Q: What is the target, and where is its site?

A: It is a quercetin dioxygenase-like cupin family protein from Pseudomonadota. The site spans a loop rich in proline and histidine, with neighbouring loops and strands. All structures and binding outcomes here are computed, not measured.

Q: The target sequence is MRITRRDVGIAAVAILCGWGAGALAQQHDVLGPAVWDWNKLAVKKTDVGEIRDLVRRPTATLDELEMHVTTLNPGLSSHPPHTHPNEELVIIDTGTVETLSGGKWERLGPGSVIFNASNAPHALRNAGGTPATYHVINWKTAATPAK

The starting minibinder, with 73 residues, is QSEAEAERAFERRMYKNILKQFAKYERKGKMDEDQYELLEVVKAEVRAAGFSVEELLAEPADGGGDLDVDIYE

This is the structural model for those sequences.
Amino acid sequence: MRITRRDVGIAAVAILCGWGAGALAQQHDVLGPAVWDWNKLAVKKTDVGEIRDLVRRPTATLDELEMHVTTLNPGLSSHPPHTHPNEELVIIDTGTVETLSGGKWERLGPGSVIFNASNAPHALRNAGGTPATYHVINWKTAATPAK
Amino acid sequence: QSEAEAERAFERRMYKNILKQFAKYERKGKMDEDQYELLEVVKAEVRAAGFSVEELLAEPADGGGDLDVDIYE
Repeated sequence: MRITRRDVGIAAVAILCGWGAGALAQQHDVLGPAVWDWNKLAVKKTDVGEIRDLVRRPTATLDELEMHVTTLNPGLSSHPPHTHPNEELVIIDTGTVETLSGGKWERLGPGSVIFNASNAPHALRNAGGTPATYHVINWKTAATPAK
Repeated sequence: QSEAEAERAFERRMYKNILKQFAKYERKGKMDEDQYELLEVVKAEVRAAGFSVEELLAEPADGGGDLDVDIYE
């Protein structure tokens, strides 16, 4: 008894549909379209100011998208200079910061954008006399190093 | 305090905070080779600005960032 190409094709489609359903369920757990209203963000007090968590979830194309907003009191930073494998954008909303980027410190004001490359040394500090607030967006992909 | 004195005091406090953060990381075992290199860069900046690393580290902390962060900025 010989299985025809049609019989194999039907069985393969059924297996692929079952496999596709599993893959679709996994994508169902990813972040879809979303908004975060500033006035509704929960404010968490820190030793150096405030933090507002937005999201830390996979997307359809990212293994992780993490976003938060940091407010630093004058002269402070969240941590010492560091590295991490996630690529990262920082967008300055208010205040004056200094950033370590490409081996240089640069002073930046509102509207400025910083790109922190994967595992590139970087730092951020409030260099002004008023609170500084900035948005942080970072992500991982399948290409992101483990360390 | 004159404006220049206030700015100098602010700069000094900022450098002390950074040095204290590295010291805290070191006590917690969180320093790696890259962070030791960054610490040396900061020490050179502190000295170039006319401050003593040793004096700043000997003082009590004024406050400081100790967020346990892998990705927080």

Every swap is in the binder, and each trial builds on the running best. What does M to L at position 14 do?

A: Predicted binding is reduced, and no reliable pose emerges. M14, in the first helix, lies against the target's G75 and R125. Branched leucine may fit there less well than slender, flexible methionine.

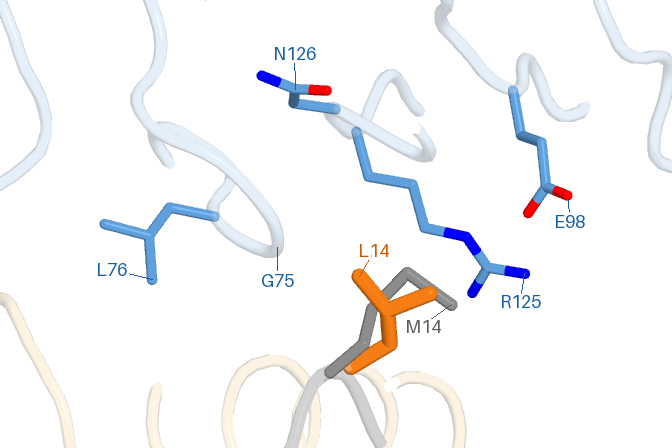
M to L at position 14 near the target's G75 and R125, with the old side chain gray, the new one orange and target residues blue. These views use one predicted model apiece and draw its polar contacts as dashes; the text counts only contacts that most of the models share.

Q: What about M to W at position 14, Q to L at 21, E to V at 45 and D to H at 70?

A: The set underperforms in silico, with an uncertain pose. It replaces M14 and removes the side chains that hydrogen-bond to the target's S77 backbone (Q21) and W105 (E45). No single swap can be blamed.

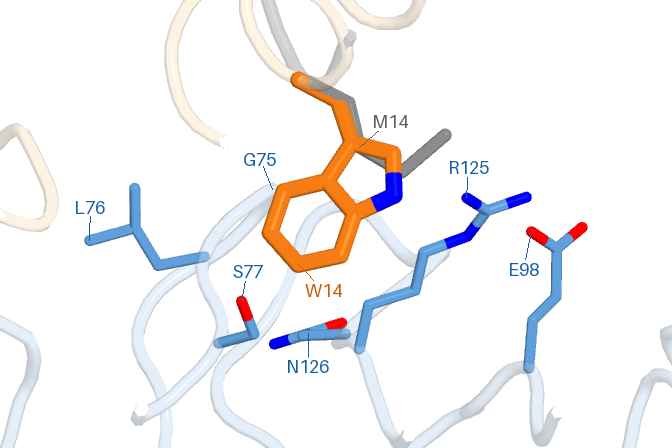
M to W at position 14, overlaid on the earlier pose near the target's G75 and R125.

Q: And F to R at position 10, F to Y at 22, D to F at 34 and E to D at 73?

A: Predicted binding is essentially unchanged, so the start stays. The binder's Y22 still covers the target's P80 and P81, and its D73 still bonds to target histidines. R10 touches less of the target than F10 does, while F34 reaches the target's P121. Gains and losses may cancel.

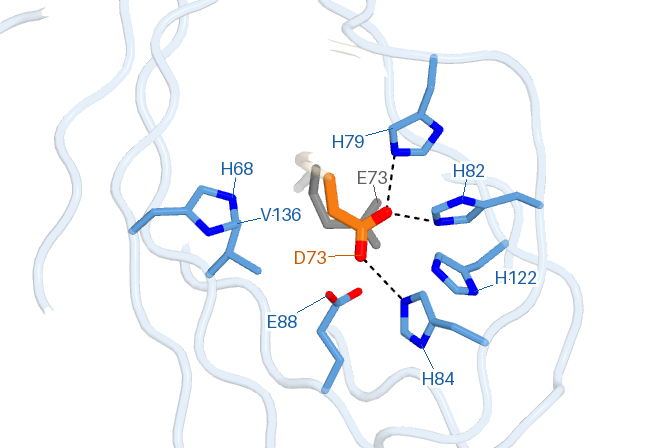
E to D at position 73 among the target's H79, H82, H84 and E88.

Q: What does E to M at position 45 do alone?

A: Predicted affinity decreases, and the pose is unreliable. E45, in the second helix, accepts a hydrogen bond from the target's W105, which methionine probably cannot replace.

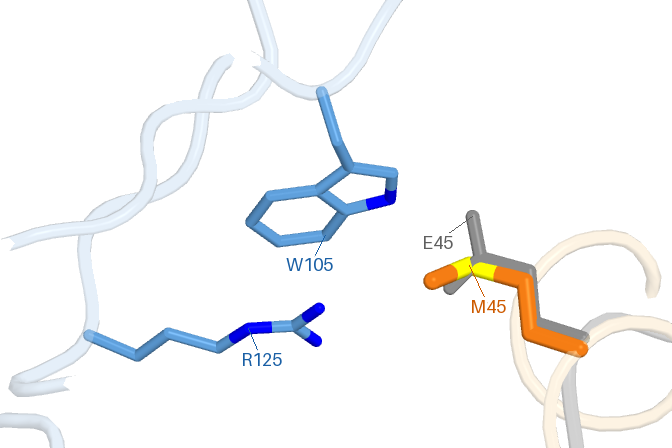
E to M at position 45, overlaid on the earlier pose by the target's W105 and R125.

Q: And Q to L at position 21 alone?

A: The predicted effect is neutral, and the swap is not kept. Leucine gives up the bond to the target's S77 backbone but rests against S77, H79 and P80, so packing seems sufficient here.

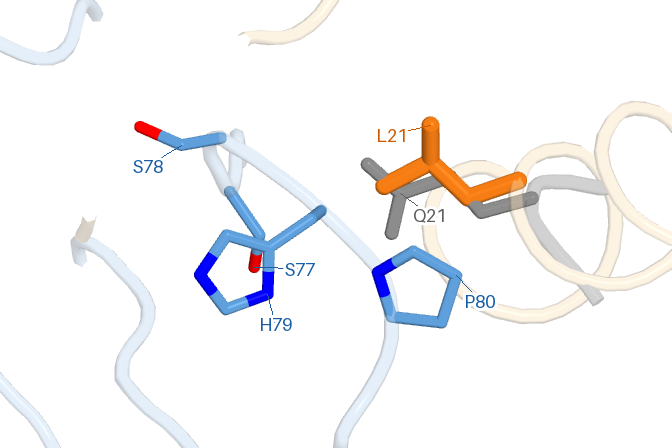
Q to L at position 21 beside the target's S77, H79 and P80.

Q: How about M to E at position 14, Q to N at 35, L to M at 38 and E to Q at 45?

A: This is a predicted loss, without a dependable pose. M14 and E45 both go again, as does L38, which sits against the target's P81, H82 and P121. Their shares cannot be separated.

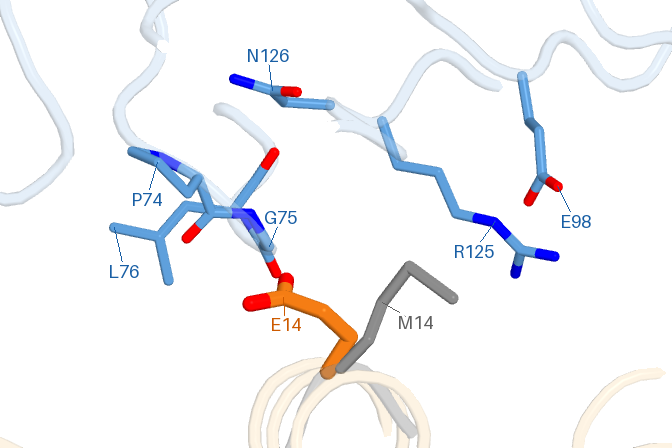
M to E at position 14, overlaid on the earlier pose near the target's G75, E98 and R125.

Q: And M to F at position 14, Y to E at 25, Q to S at 35 and E to D at 73?

A: The predicted effect is negative, and the placement is uncertain. Losing M14 may contribute, as may removing the binder's Y25 ring from the target's P80. D73 is tolerated in an earlier combination, making it a weaker suspect.

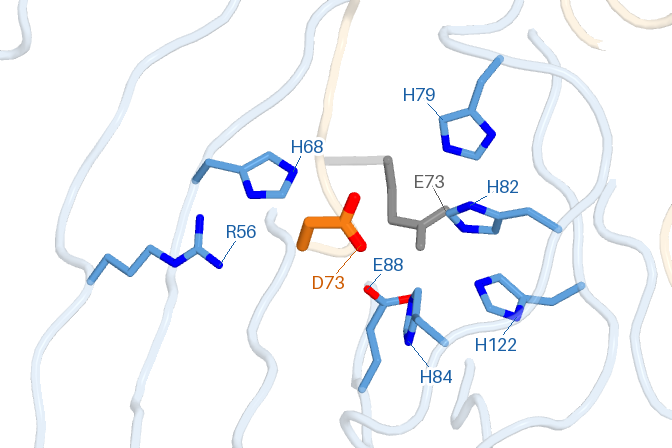
E to D at position 73, overlaid on the earlier pose among the target's H82, H84 and H122.

Q: What about Q to M at position 35, G to D at 63, G to A at 64 and V to E at 69?

A: Predicted binding is improved, and this becomes the running best. Q35 only grazes the target, whereas M35 settles against its P80 and H82. In the binder's tail, D63 and A64 make only glancing contact, and E69 loses valine's contact with the target's H79.

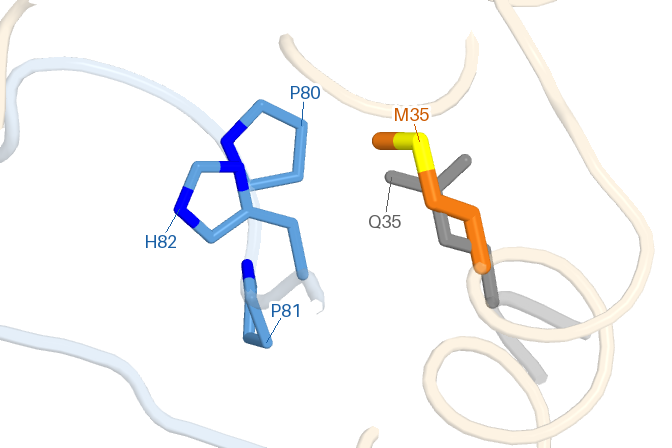
Q to M at position 35 beside the target's P80, P81 and H82.

Q: What happens with the reversal, M to Q at position 35?

A: Predicted affinity decreases, so M35 stays. Glutamine bonds to the target's P81 backbone but leaves P80. This isolates position 35 and suggests that covering the proline is worth more than that hydrogen bond.

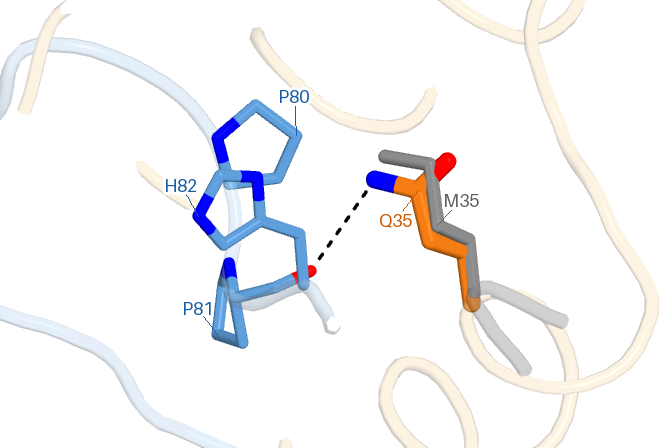
M to Q at position 35 beside the target's P80, P81 and H82.

Q: And N to V at position 17, D to A at 32, D to E at 34 and D to E at 63?

A: The predicted loss is large, with no trustworthy pose. The binder's D32 forms a salt bridge with the target's K147, and its D34 bonds to the target's T83. Alanine cannot make that bridge and glutamate may overreach, but neither swap is isolated.

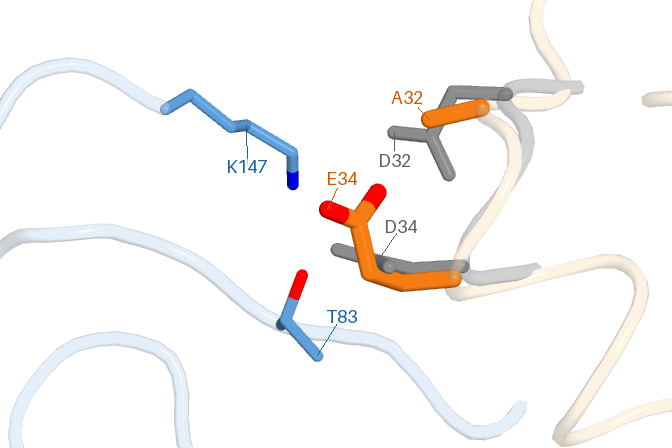
D to A at position 32 and D to E at 34, overlaid on the earlier pose by the target's K147 and T83.

Q: What does I to M at position 18 do?

A: It brings a large predicted gain and becomes the running best. From the first helix, I18 packs only against the target's R125, while M18 also reaches P81 and W105. The longer, unbranched chain probably fills the space between them.

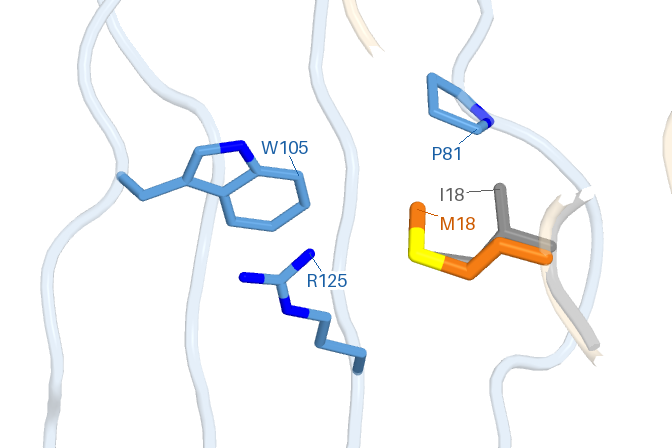
I to M at position 18 among the target's P81, W105 and R125.

Q: How about Y to D at position 15, V to F at 42, A to K at 49 and A to D at 61?

A: The set outperforms the running best in silico and replaces it. D15 forms a salt bridge with the target's R125, and F42 packs against the target's W105, where the old residues hardly touch the target. These may outweigh K49's positive charge near R125, though no swap is isolated. D61 makes no lasting contact.

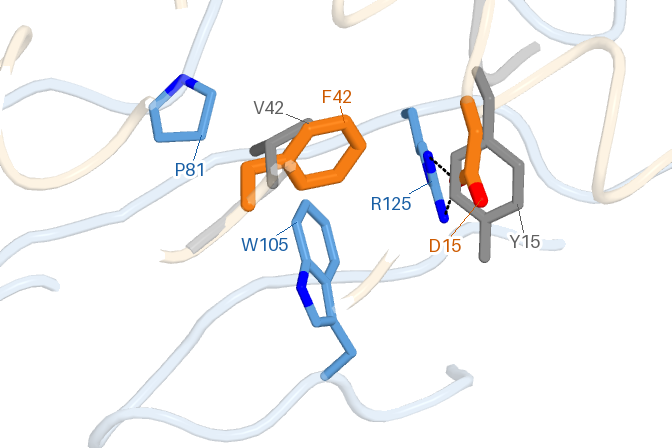
V to F at position 42 and Y to D at 15, with the target's P81, W105 and R125.

Q: And A to E at position 6?

A: Predicted binding is unchanged, and A6 stays. Neither side chain makes steady contact with the target from this end of the first helix.

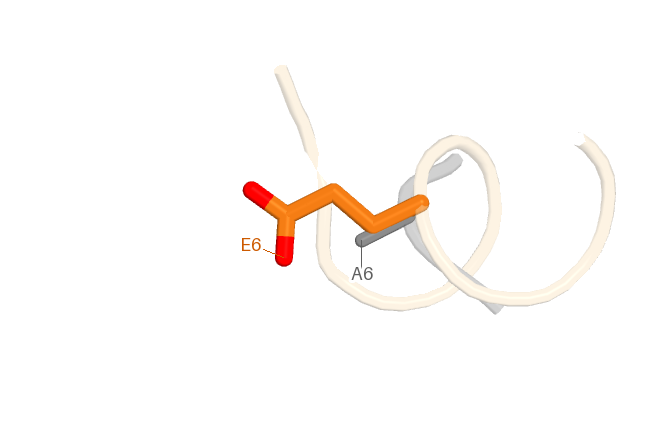
A to E at position 6, with no target residue close enough to draw.

Q: What about D to S at position 68?

A: Predicted affinity holds level, so D68 remains. Serine removes a negative charge near the target's D47 and just brushes its T46. That repulsion apparently costs little.

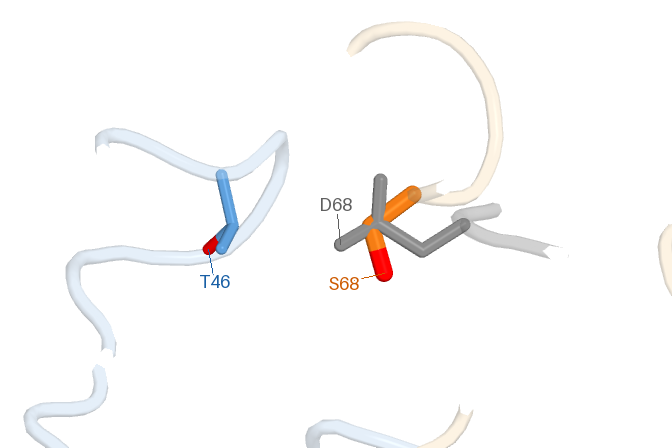
D to S at position 68 beside the target's T46.

Q: And F to H at position 42, D to N at 63, D to E at 66 and Y to S at 72?

A: The predicted effect is neutral, and nothing is carried forward. The binder loses ring packing against the target's W105, I51 and H68. Meanwhile N63 bonds to the target's D47 backbone and E66 pairs with the target's K45, which may compensate.

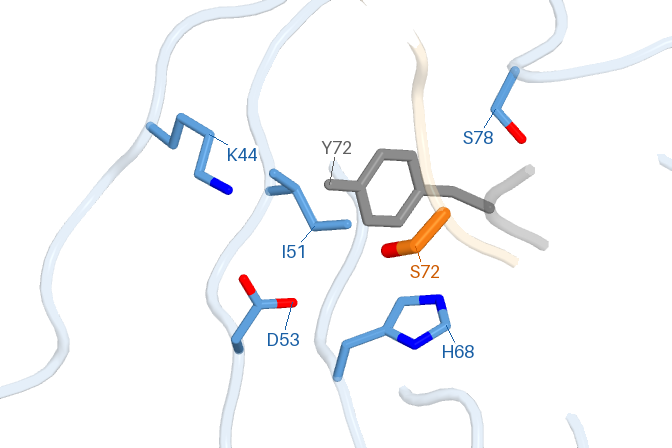
Y to S at position 72 near the target's I51, D53 and H68.

Q: How about M to W at position 18, F to A at 42, G to K at 65 and L to R at 67?

A: Predicted binding is reduced. W18 touches more of the target, including S77 and A123, and R67 pairs with the target's D47, but A42 loses contact with the target's W105. Tryptophan may be too bulky or alanine too small; the contacts do not settle it.

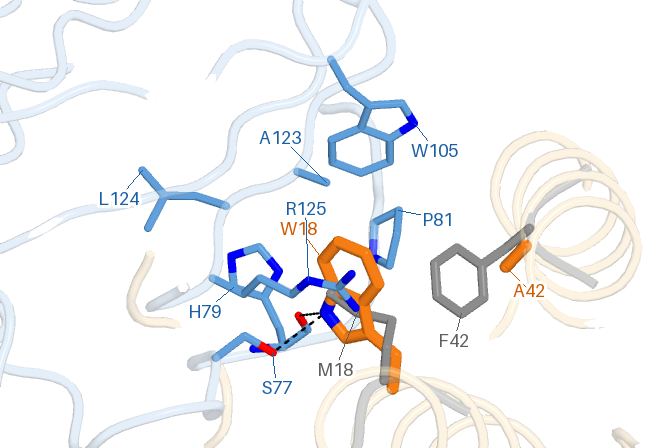
M to W at position 18 and F to A at 42, near the target's P81, W105 and R125.

Q: Which design comes out best overall?

A: The one completed by the swaps at positions 15, 42, 49 and 61, which also carries M18, M35, D63, A64 and E69. Its modelled interface is confident, and its predicted binding is greatly improved over the start.

Its sequence is QSEAEAERAFERRMDKNMLKQFAKYERKGKMDEDMYELLEVFKAEVRAKGFSVEELLAEPDDDAGDLDEDIYE

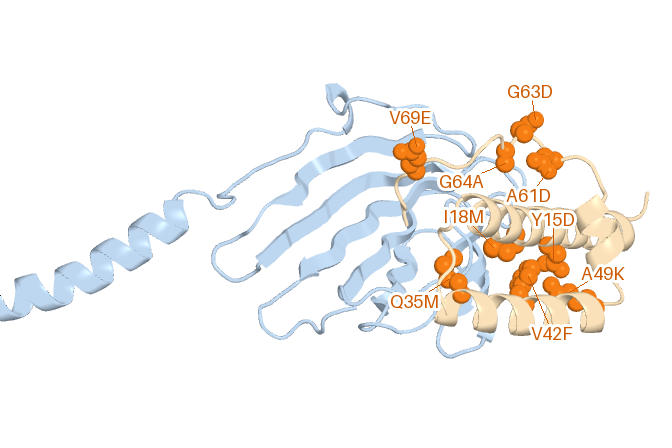
The final complex, with the target pale blue, the binder pale orange and side chains that differ from the start as orange spheres.

Q: What does this target want from a binder?

A: The predictions favor flexible nonpolar side chains along its proline-rich loop: methionine at binder position 14 against the target's G75 and R125, at 18 between P81 and R125, and at 35 against P80 and H82. The binder's F22, Y25 and L38 cover the same prolines.

They also favor keeping the binder's E45 for the target's W105. With less direct evidence, they support the binder's D15, D32 and D34 facing the target's R125, K147 and T83, its F42 against W105, and an acid at 73 among the target's histidines. Binder positions 6, 21 and 68 tolerate the swaps tried.

The predictions argue against replacing the binder's M14 or E45, shortening its M18 to isoleucine, or trading the packing at 35 for a hydrogen bond.